# Fitting an antibody to a charged helical surface

A surface crowded with carboxylates is awkward to bind, because each charge removed from water needs a new partner. This site on a bacterial aldehyde dehydrogenase posed that problem, with helices that mixed acidic side chains with arginines and a few hydrophobic residues.

Target sequence: MNISDETTAKEAIDMWRSKAPKEQLRRIRQAIETLELNQMHYENRGNEKGVIRSENAIDILSQRRMEIESEL

Starting antibody Fv: VH: EVQLVQSGAEVKKPGSSVKVSCKASGYTFTRKYIHWVRQAPGQGLEWIGEIDPKSGTTKYNQKFKDRATLTVDKSTSTAYMELSSLRSEDTAVYYCARDLSFERPGLFDVWGQGTLVTVSS VL: DIQMTQSPSSVSASVGDRVTITCKASQSISDYLAWYQQKPGKSPKLLIYKANNLMSGVPSRFSDSGSGTDFTLTISSLQPEDFATYFCQQHDSPPWTFGGGTKVEIK

Predicted complex (target, then binder):
Amino acid sequence: MNISDETTAKEAIDMWRSKAPKEQLRRIRQAIETLELNQMHYENRGNEKGVIRSENAIDILSQRRMEIESEL
Amino acid sequence: EVQLVQSGAEVKKPGSSVKVSCKASGYTFTRKYIHWVRQAPGQGLEWIGEIDPKSGTTKYNQKFKDRATLTVDKSTSTAYMELSSLRSEDTAVYYCARDLSFERPGLFDVWGQGTLVTVSS
Amino acid sequence: DIQMTQSPSSVSASVGDRVTITCKASQSISDYLAWYQQKPGKSPKLLIYKANNLMSGVPSRFSDSGSGTDFTLTISSLQPEDFATYFCQQHDSPPWTFGGGTKVEIK
């Protein structure tokens, strides 16, 4: 699954909901790490829209991570 | 363009303190850790510590814990490192560096230009 | 603390040579190994992260191999702009630690 913006982040979260909490966290953390690397590449190319898109996706995933962590 | 711009070179007496600034631009300052790393002349790199600019939370290399203080000013997007009780062996270039990843820290993708601190009597 | 042992301390080489630099961690760091290039009077530049992942703009002649404790940086055909000092760094766990450096010099 390619996670690149708010929409794809929300779709990924929904797809992962049926998985165990530990597995959801693993997938979320990996997605955030990938987005951070992509954001760095957007920065190097001066692509401000790509940077913002990545930040928004990271924020969505981070909020979901915190929700799962609070229930454990 | 992401940049970290540091304050200028300093000459200090033993026993004094130095405060080096690191102004960030080109990204959201509060989303990335800032690290401080030093390099003595002709030597390798030594990590001093890190700061989360959002919360101000710090972590230090044990070697520097009692002498180094890391702070930030969010309003100016500037990180600071203060090193007290200076000795001649503290003579080094001091770098600030941005962490690539908040999720998996420890990877320094952008570095300041360095600040030479010379400690001599 | 994870010690990073880098060898050799210096290498004399000619343009076009294949250069290898080794880095050994005192305990497993999985693949969390980075390589930095530093030219005289300049700050370090991140080349490779998480073993064998090249930063944008880094030429493909740079590569990394290894995992666990033993890592190798390879420059497949040395170019004039590659004469510099190279540092490995583990990014597995704090405190973040660097190898002692390898100076690549013109022969």

Every structure and outcome here was a computed prediction, and none came from the bench. H: and L: mark the antibody's heavy and light chains, each numbered sequentially, while target residues have no prefix. Each variant was made from the best design so far, the incumbent, and compared with it.

## The CDR-H3 loop and its neighbours

Variant 1 combined H:R98H with L:S56A. H:Arg98 had formed a salt bridge with Glu43, while L:Ser56 grazed His41 and Asn44. The pair was predicted to be severely damaging. No reliable pose emerged, plausibly because the shorter, mostly neutral histidine could not replace arginine.

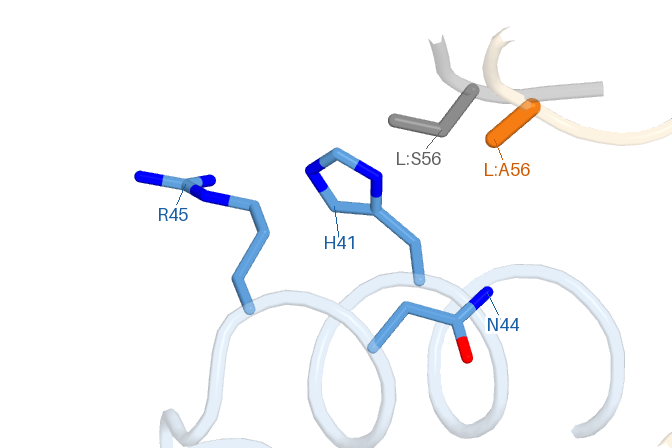
L:S56A is shown near His41, Asn44 and Arg45, with the old side chain gray, the new one orange and target residues blue. The close-ups each come from a single predicted structure, whose polar contacts are dashed; the text counts only contacts that most of the models share.

In variant 2, H:R104G removed a side chain that brushed Glu33, and L:Y49F took the hydroxyl from a ring resting on Leu37. The prediction was again severely damaging, and the antibody could not be placed with confidence. Glycine may have loosened the loop, but neither mutation was tested alone.

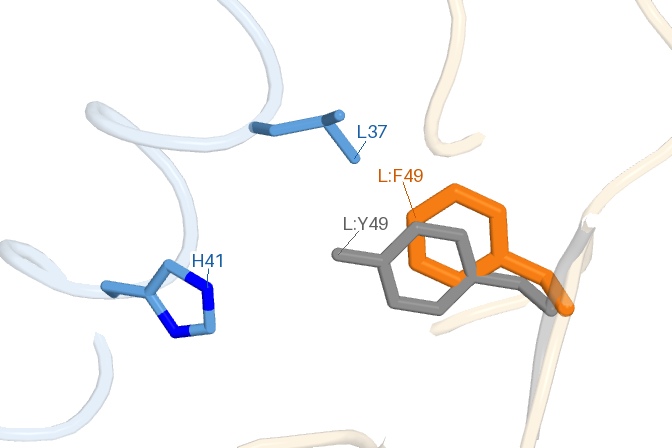
L:Y49F is overlaid on the incumbent's pose beside Leu37 and His41.

Variant 3 made H:F102H, at a residue whose backbone hydrogen-bonded to Glu36. This was predicted to be advantageous, and it became the incumbent. The backbone bond persisted, so the contacts did not explain the gain.

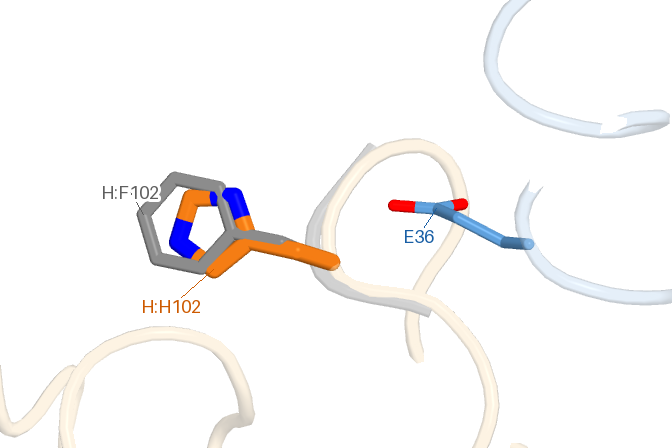
H:F102H is shown beside Glu36.

Variant 4, H:E103I, replaced a glutamate that lay against Arg29, Ile32 and Glu33, formed salt bridges with Arg29 and Arg65, and bonded to Glu36 through its backbone. It was predicted to be highly damaging. No dependable pose remained, suggesting that nothing in this variant made up for the lost charge pairing.

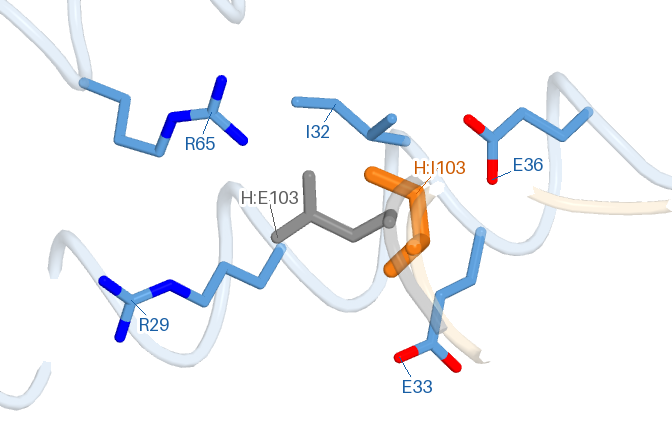
H:E103I is overlaid on the incumbent's pose among Arg29, Ile32, Glu33, Glu36 and Arg65.

## CDR-H1 and the contacts around Glu36

Variant 5 paired H:T28K, at a threonine just reaching Glu55, with H:S101N, at a serine hydrogen-bonded to Glu36. Together they were predicted to be very damaging, leaving the pose uncertain. Asparagine may have fitted the serine's place poorly, although the lysine could also have been responsible.

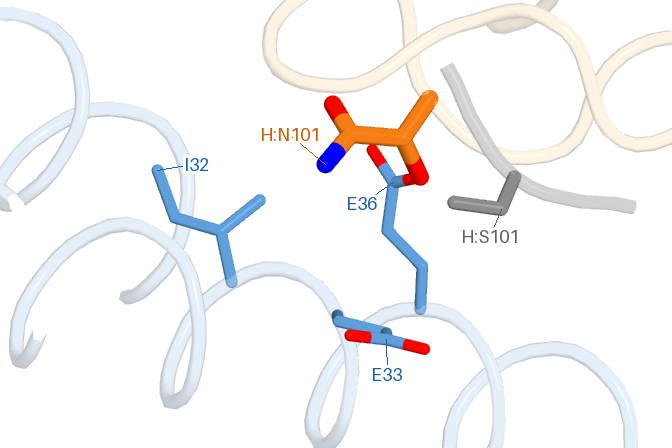
H:S101N is shown with Ile32, Glu33 and Glu36.

H:L100F and H:H102R made variant 6. The leucine had rested on Leu37 and Met40, and the histidine's backbone had bonded to Glu36. The predicted effect was damaging. Both positions kept their contacts, but H:Arg31 lost its salt bridge to Asp59, perhaps because the larger side chains disturbed the neighbouring loop.

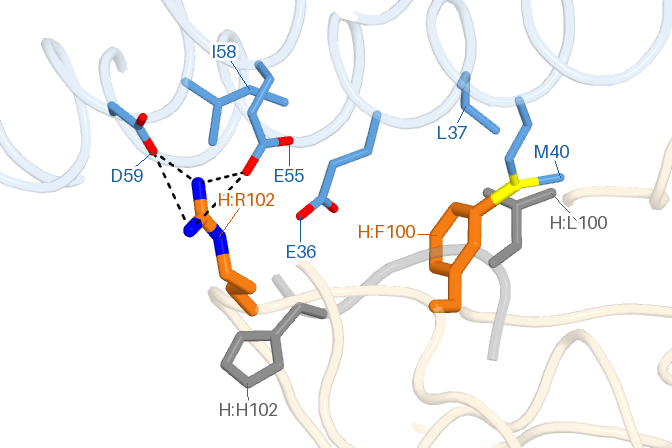
H:L100F and H:H102R appear with Glu36, Leu37, Met40 and Asp59.

Variant 7 combined H:R31Y, at an arginine paired with Glu55 and Asp59, and H:H102L, at the backbone contact with Glu36. It was predicted to be severely damaging and gave no trustworthy pose. Removing a positive charge from that acidic patch was a likely cause.

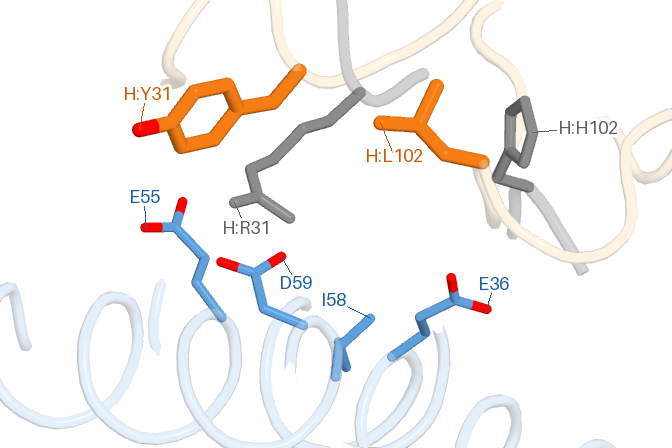
H:R31Y and H:H102L appear with Glu36, Glu55 and Asp59.

## The rim of the interface

Variant 8 introduced H:D109N and L:S56T. H:Asp109 had sat near the similarly charged Glu43, and L:Ser56 now lay against Asn44. Predicted to be advantageous, the pair entered the incumbent. H:Asn109 grazed Met40, L:Thr56 hydrogen-bonded to His41, and H:Val2 settled against Glu43. Relief of charge repulsion, the new hydrogen bond, or both could have helped.

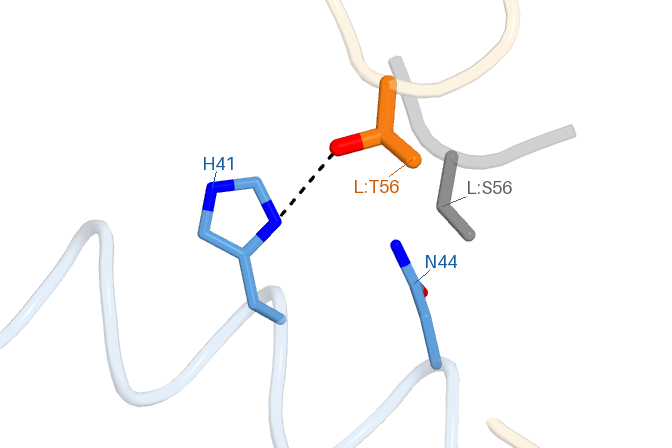
L:S56T is shown beside His41 and Asn44.

Variant 9 joined H:R31K, at the partner of Glu55 and Asp59, to H:H102L, at the Glu36 backbone contact. This combination was predicted to be damaging. The backbone bond survived and L:Lys50 gained a salt bridge to Glu33, but H:Lys31 bridged only to Asp59. Arginine's broad guanidinium group probably spanned the acids better.

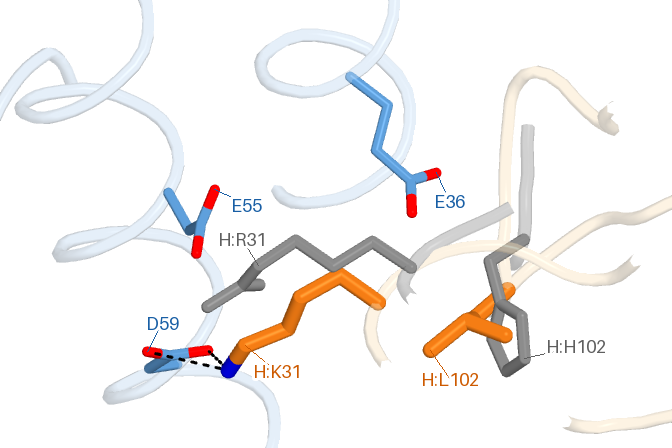
H:R31K and H:H102L appear with Glu36, Glu55 and Asp59.

## The tip and base of CDR-H3

Variant 10 repeated H:E103I on the newer incumbent, where the glutamate still touched Arg29, Ile32, Glu33 and Glu36 but formed a salt bridge only with Arg65. The mutation was predicted to be damaging, though less so than before. Isoleucine kept the backbone bond and nestled against all these residues, apparently without repaying the lost salt bridge.

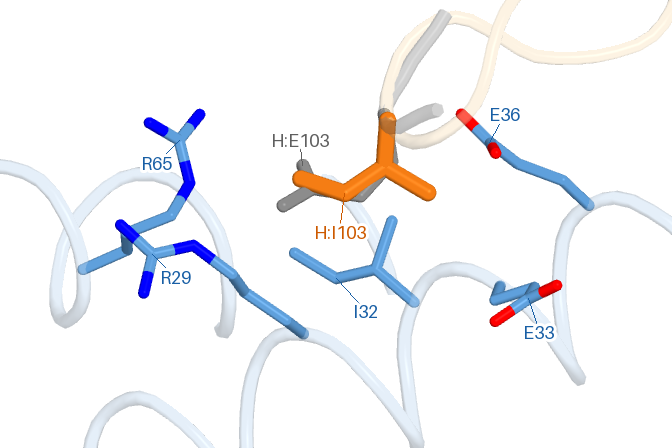
H:E103I is shown among Arg29, Ile32, Glu33, Glu36 and Arg65.

In variant 11, H:S101G and H:R104P replaced the serine bonded to Glu36 and an arginine now paired with Glu33. The computed result was strongly damaging. Glycine only skimmed Glu36, proline touched Glu33 without balancing its charge, and H:Arg31 lost Asp59. A new bridge from L:Lys50 to Glu33 seemingly could not offset those losses.

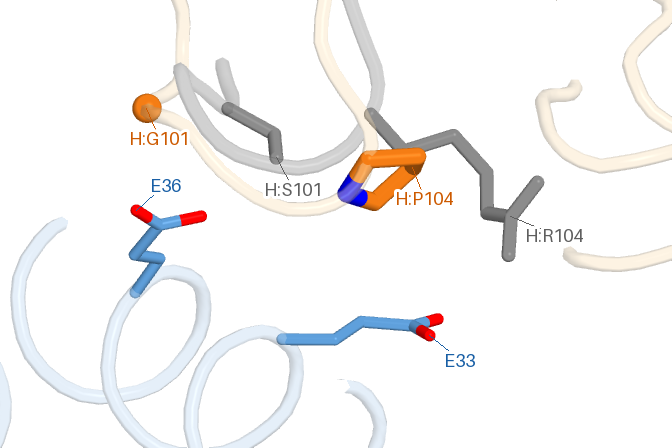
H:R104P and H:S101G appear beside Glu33 and Glu36.

Variant 12 carried H:R98Y and H:S101Y, at the partners of Glu43 and Glu36 respectively. It was predicted to be severely damaging, with no convincing pose. Lost charge and added bulk were both plausible causes.

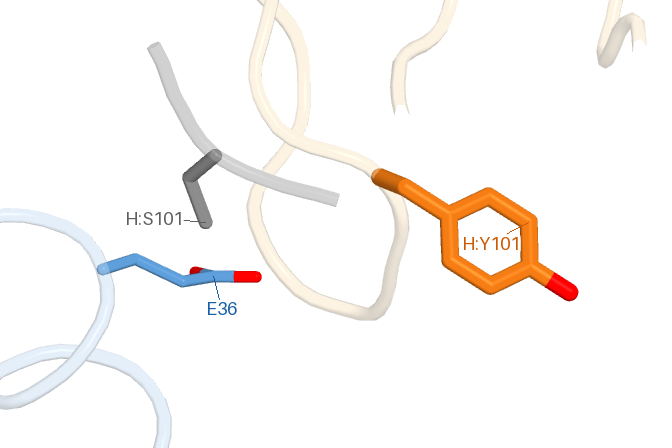
H:S101Y is overlaid on the incumbent's pose beside Glu36.

Variant 13 changed only the salt-bridge partner of Glu43, through H:R98K. This was predicted to be highly damaging, and the complex could not be modelled reliably. Since lysine kept the charge, arginine's reach or hydrogen-bonding geometry probably mattered too.

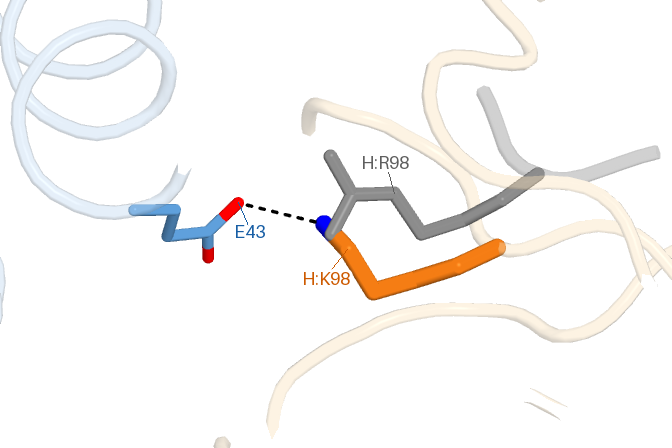
H:R98K is shown beside Glu43.

H:N109M, variant 14, replaced an asparagine in faint contact with Met40. Its predicted effect was very damaging. Methionine packed against Met40, but H:Glu103 lost its backbone bond to Glu36 and its contacts with Arg29 and Glu33. Extra bulk at the loop's base may have displaced its tip.

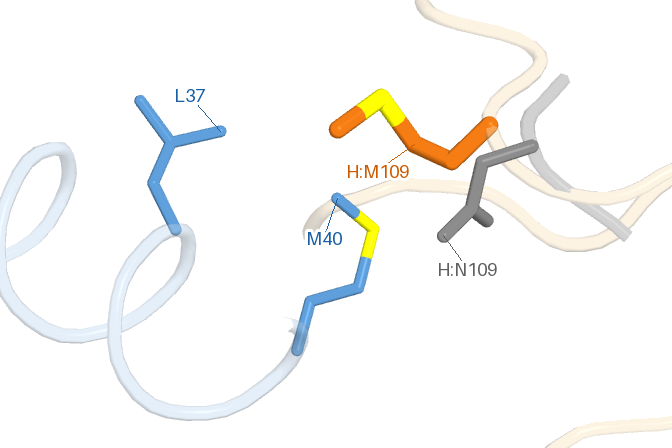
H:N109M is shown with Leu37 and Met40.

## Met40 and the surrounding acids

Variant 15 combined H:Y27R, at a tyrosine grazing Glu43, with L:M55L, at a methionine lying on Met40. The two were predicted to be damaging. Leucine retained Met40, while H:Arg27 touched Ile52 and paired with Glu48 and Glu55. H:Arg31 lost its own Glu55 bridge, suggesting that the arginines competed.

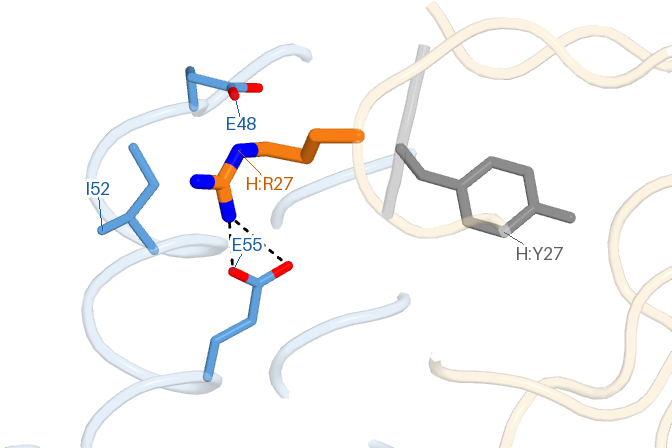
H:Y27R appears with Glu48, Ile52 and Glu55, with the incumbent overlaid on the variant's pose.

Variant 16 brought together H:L100P and H:E103I. The leucine had covered Leu37 and Met40, while the glutamate had paired with Arg65 and contacted Arg29, Ile32, Glu33 and Glu36. The combination was predicted to be strongly advantageous and became the incumbent.

H:Pro100 and H:Asn109 rested on Met40, H:Ile103 made the same contacts as in variant 10, and L:Tyr32 gained a hydrogen bond to Glu33. Only the proline distinguished this design from variant 10, and its rigid ring may have set the loop in a better shape. Whether proline needed the isoleucine was not tested.

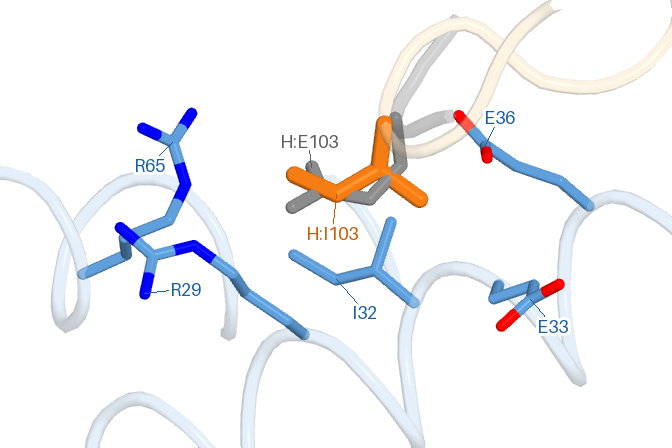
H:E103I appears among Arg29, Ile32, Glu33, Glu36 and Arg65.

Variant 17 made H:R98G, at the Glu43 salt bridge, and H:I103M, within the cluster around Ile32. It was predicted to be severely damaging. Methionine kept most of the packing, but glycine made no stable contact. H:Lys32 switched from Gln39 to Glu43, and H:Arg31 lost Asp59, so removing H:Arg98 may have pulled CDR-H1 out of place.

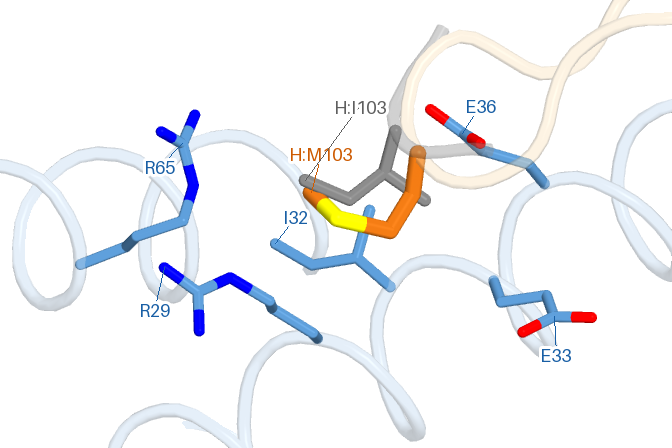
H:I103M is shown among Arg29, Ile32, Glu33, Glu36 and Arg65.

Variant 18 paired H:S101H, at the serine bonded to Glu36, with L:L54S, at a leucine brushing His41. The prediction was damaging. Histidine kept the hydrogen bond and reached Glu33 and Leu37, and L:Ser54 still brushed His41. However, H:Arg31 lost its Glu55 bridge, and L:Tyr32 and L:Thr56 lost packing, possibly because the ring crowded the interface.

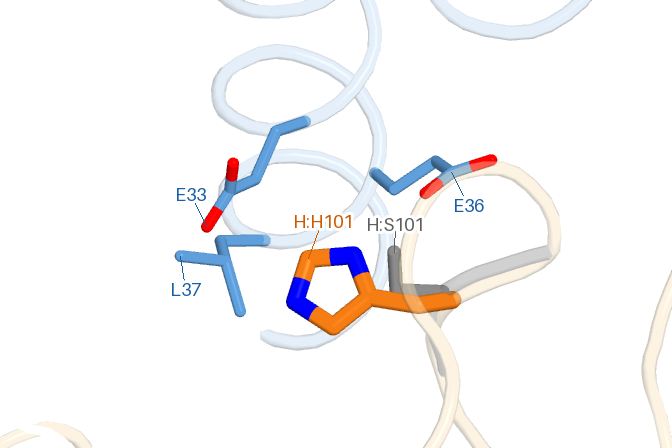
H:S101H is shown with Glu33, Glu36 and Leu37.

## The whole interface

Variant 16 was the best design, predicted to be far better than the start. It carried H:L100P, H:F102H, H:E103I, H:D109N and L:S56T.

Final sequence: VH: EVQLVQSGAEVKKPGSSVKVSCKASGYTFTRKYIHWVRQAPGQGLEWIGEIDPKSGTTKYNQKFKDRATLTVDKSTSTAYMELSSLRSEDTAVYYCARDPSHIRPGLFNVWGQGTLVTVSS VL: DIQMTQSPSSVSASVGDRVTITCKASQSISDYLAWYQQKPGKSPKLLIYKANNLMTGVPSRFSDSGSGTDFTLTISSLQPEDFATYFCQQHDSPPWTFGGGTKVEIK

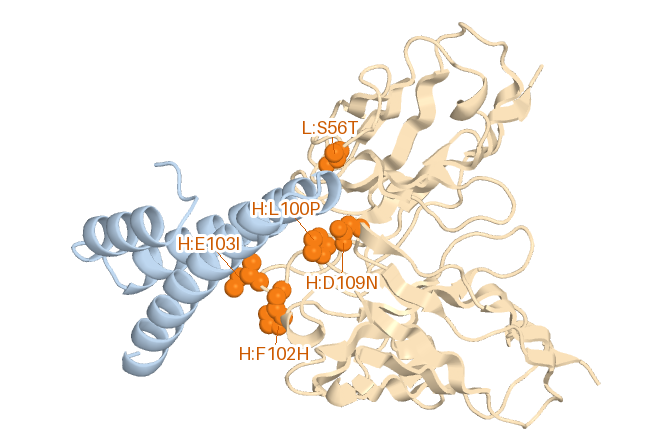
The final complex is shown with the target pale blue, the antibody pale orange and the mutated side chains as orange spheres.

The predictions favored precise partners for the target's acids: H:Arg98 for Glu43, H:Arg31 for Glu55 and Asp59, and the small hydroxyl of H:Ser101, alongside the loop backbone, for Glu36. Within that loop they preferred H:His102, and favored H:Ile103 against Ile32 and its charged neighbours only when H:Pro100 was present. Met40 was covered by H:Pro100, L:Tyr49 and L:Met55, while neutral H:Asn109 and hydrogen-bonding L:Thr56 were favored as a pair.

The predictions argued against replacing either key arginine, even with lysine, and against methionine in place of H:Asn109. Every variant that altered H:Ser101 also fared worse, though each carried another mutation. New contacts were generally a poor trade when they cost the established bonds to Glu36, Glu43, Glu55 or Asp59.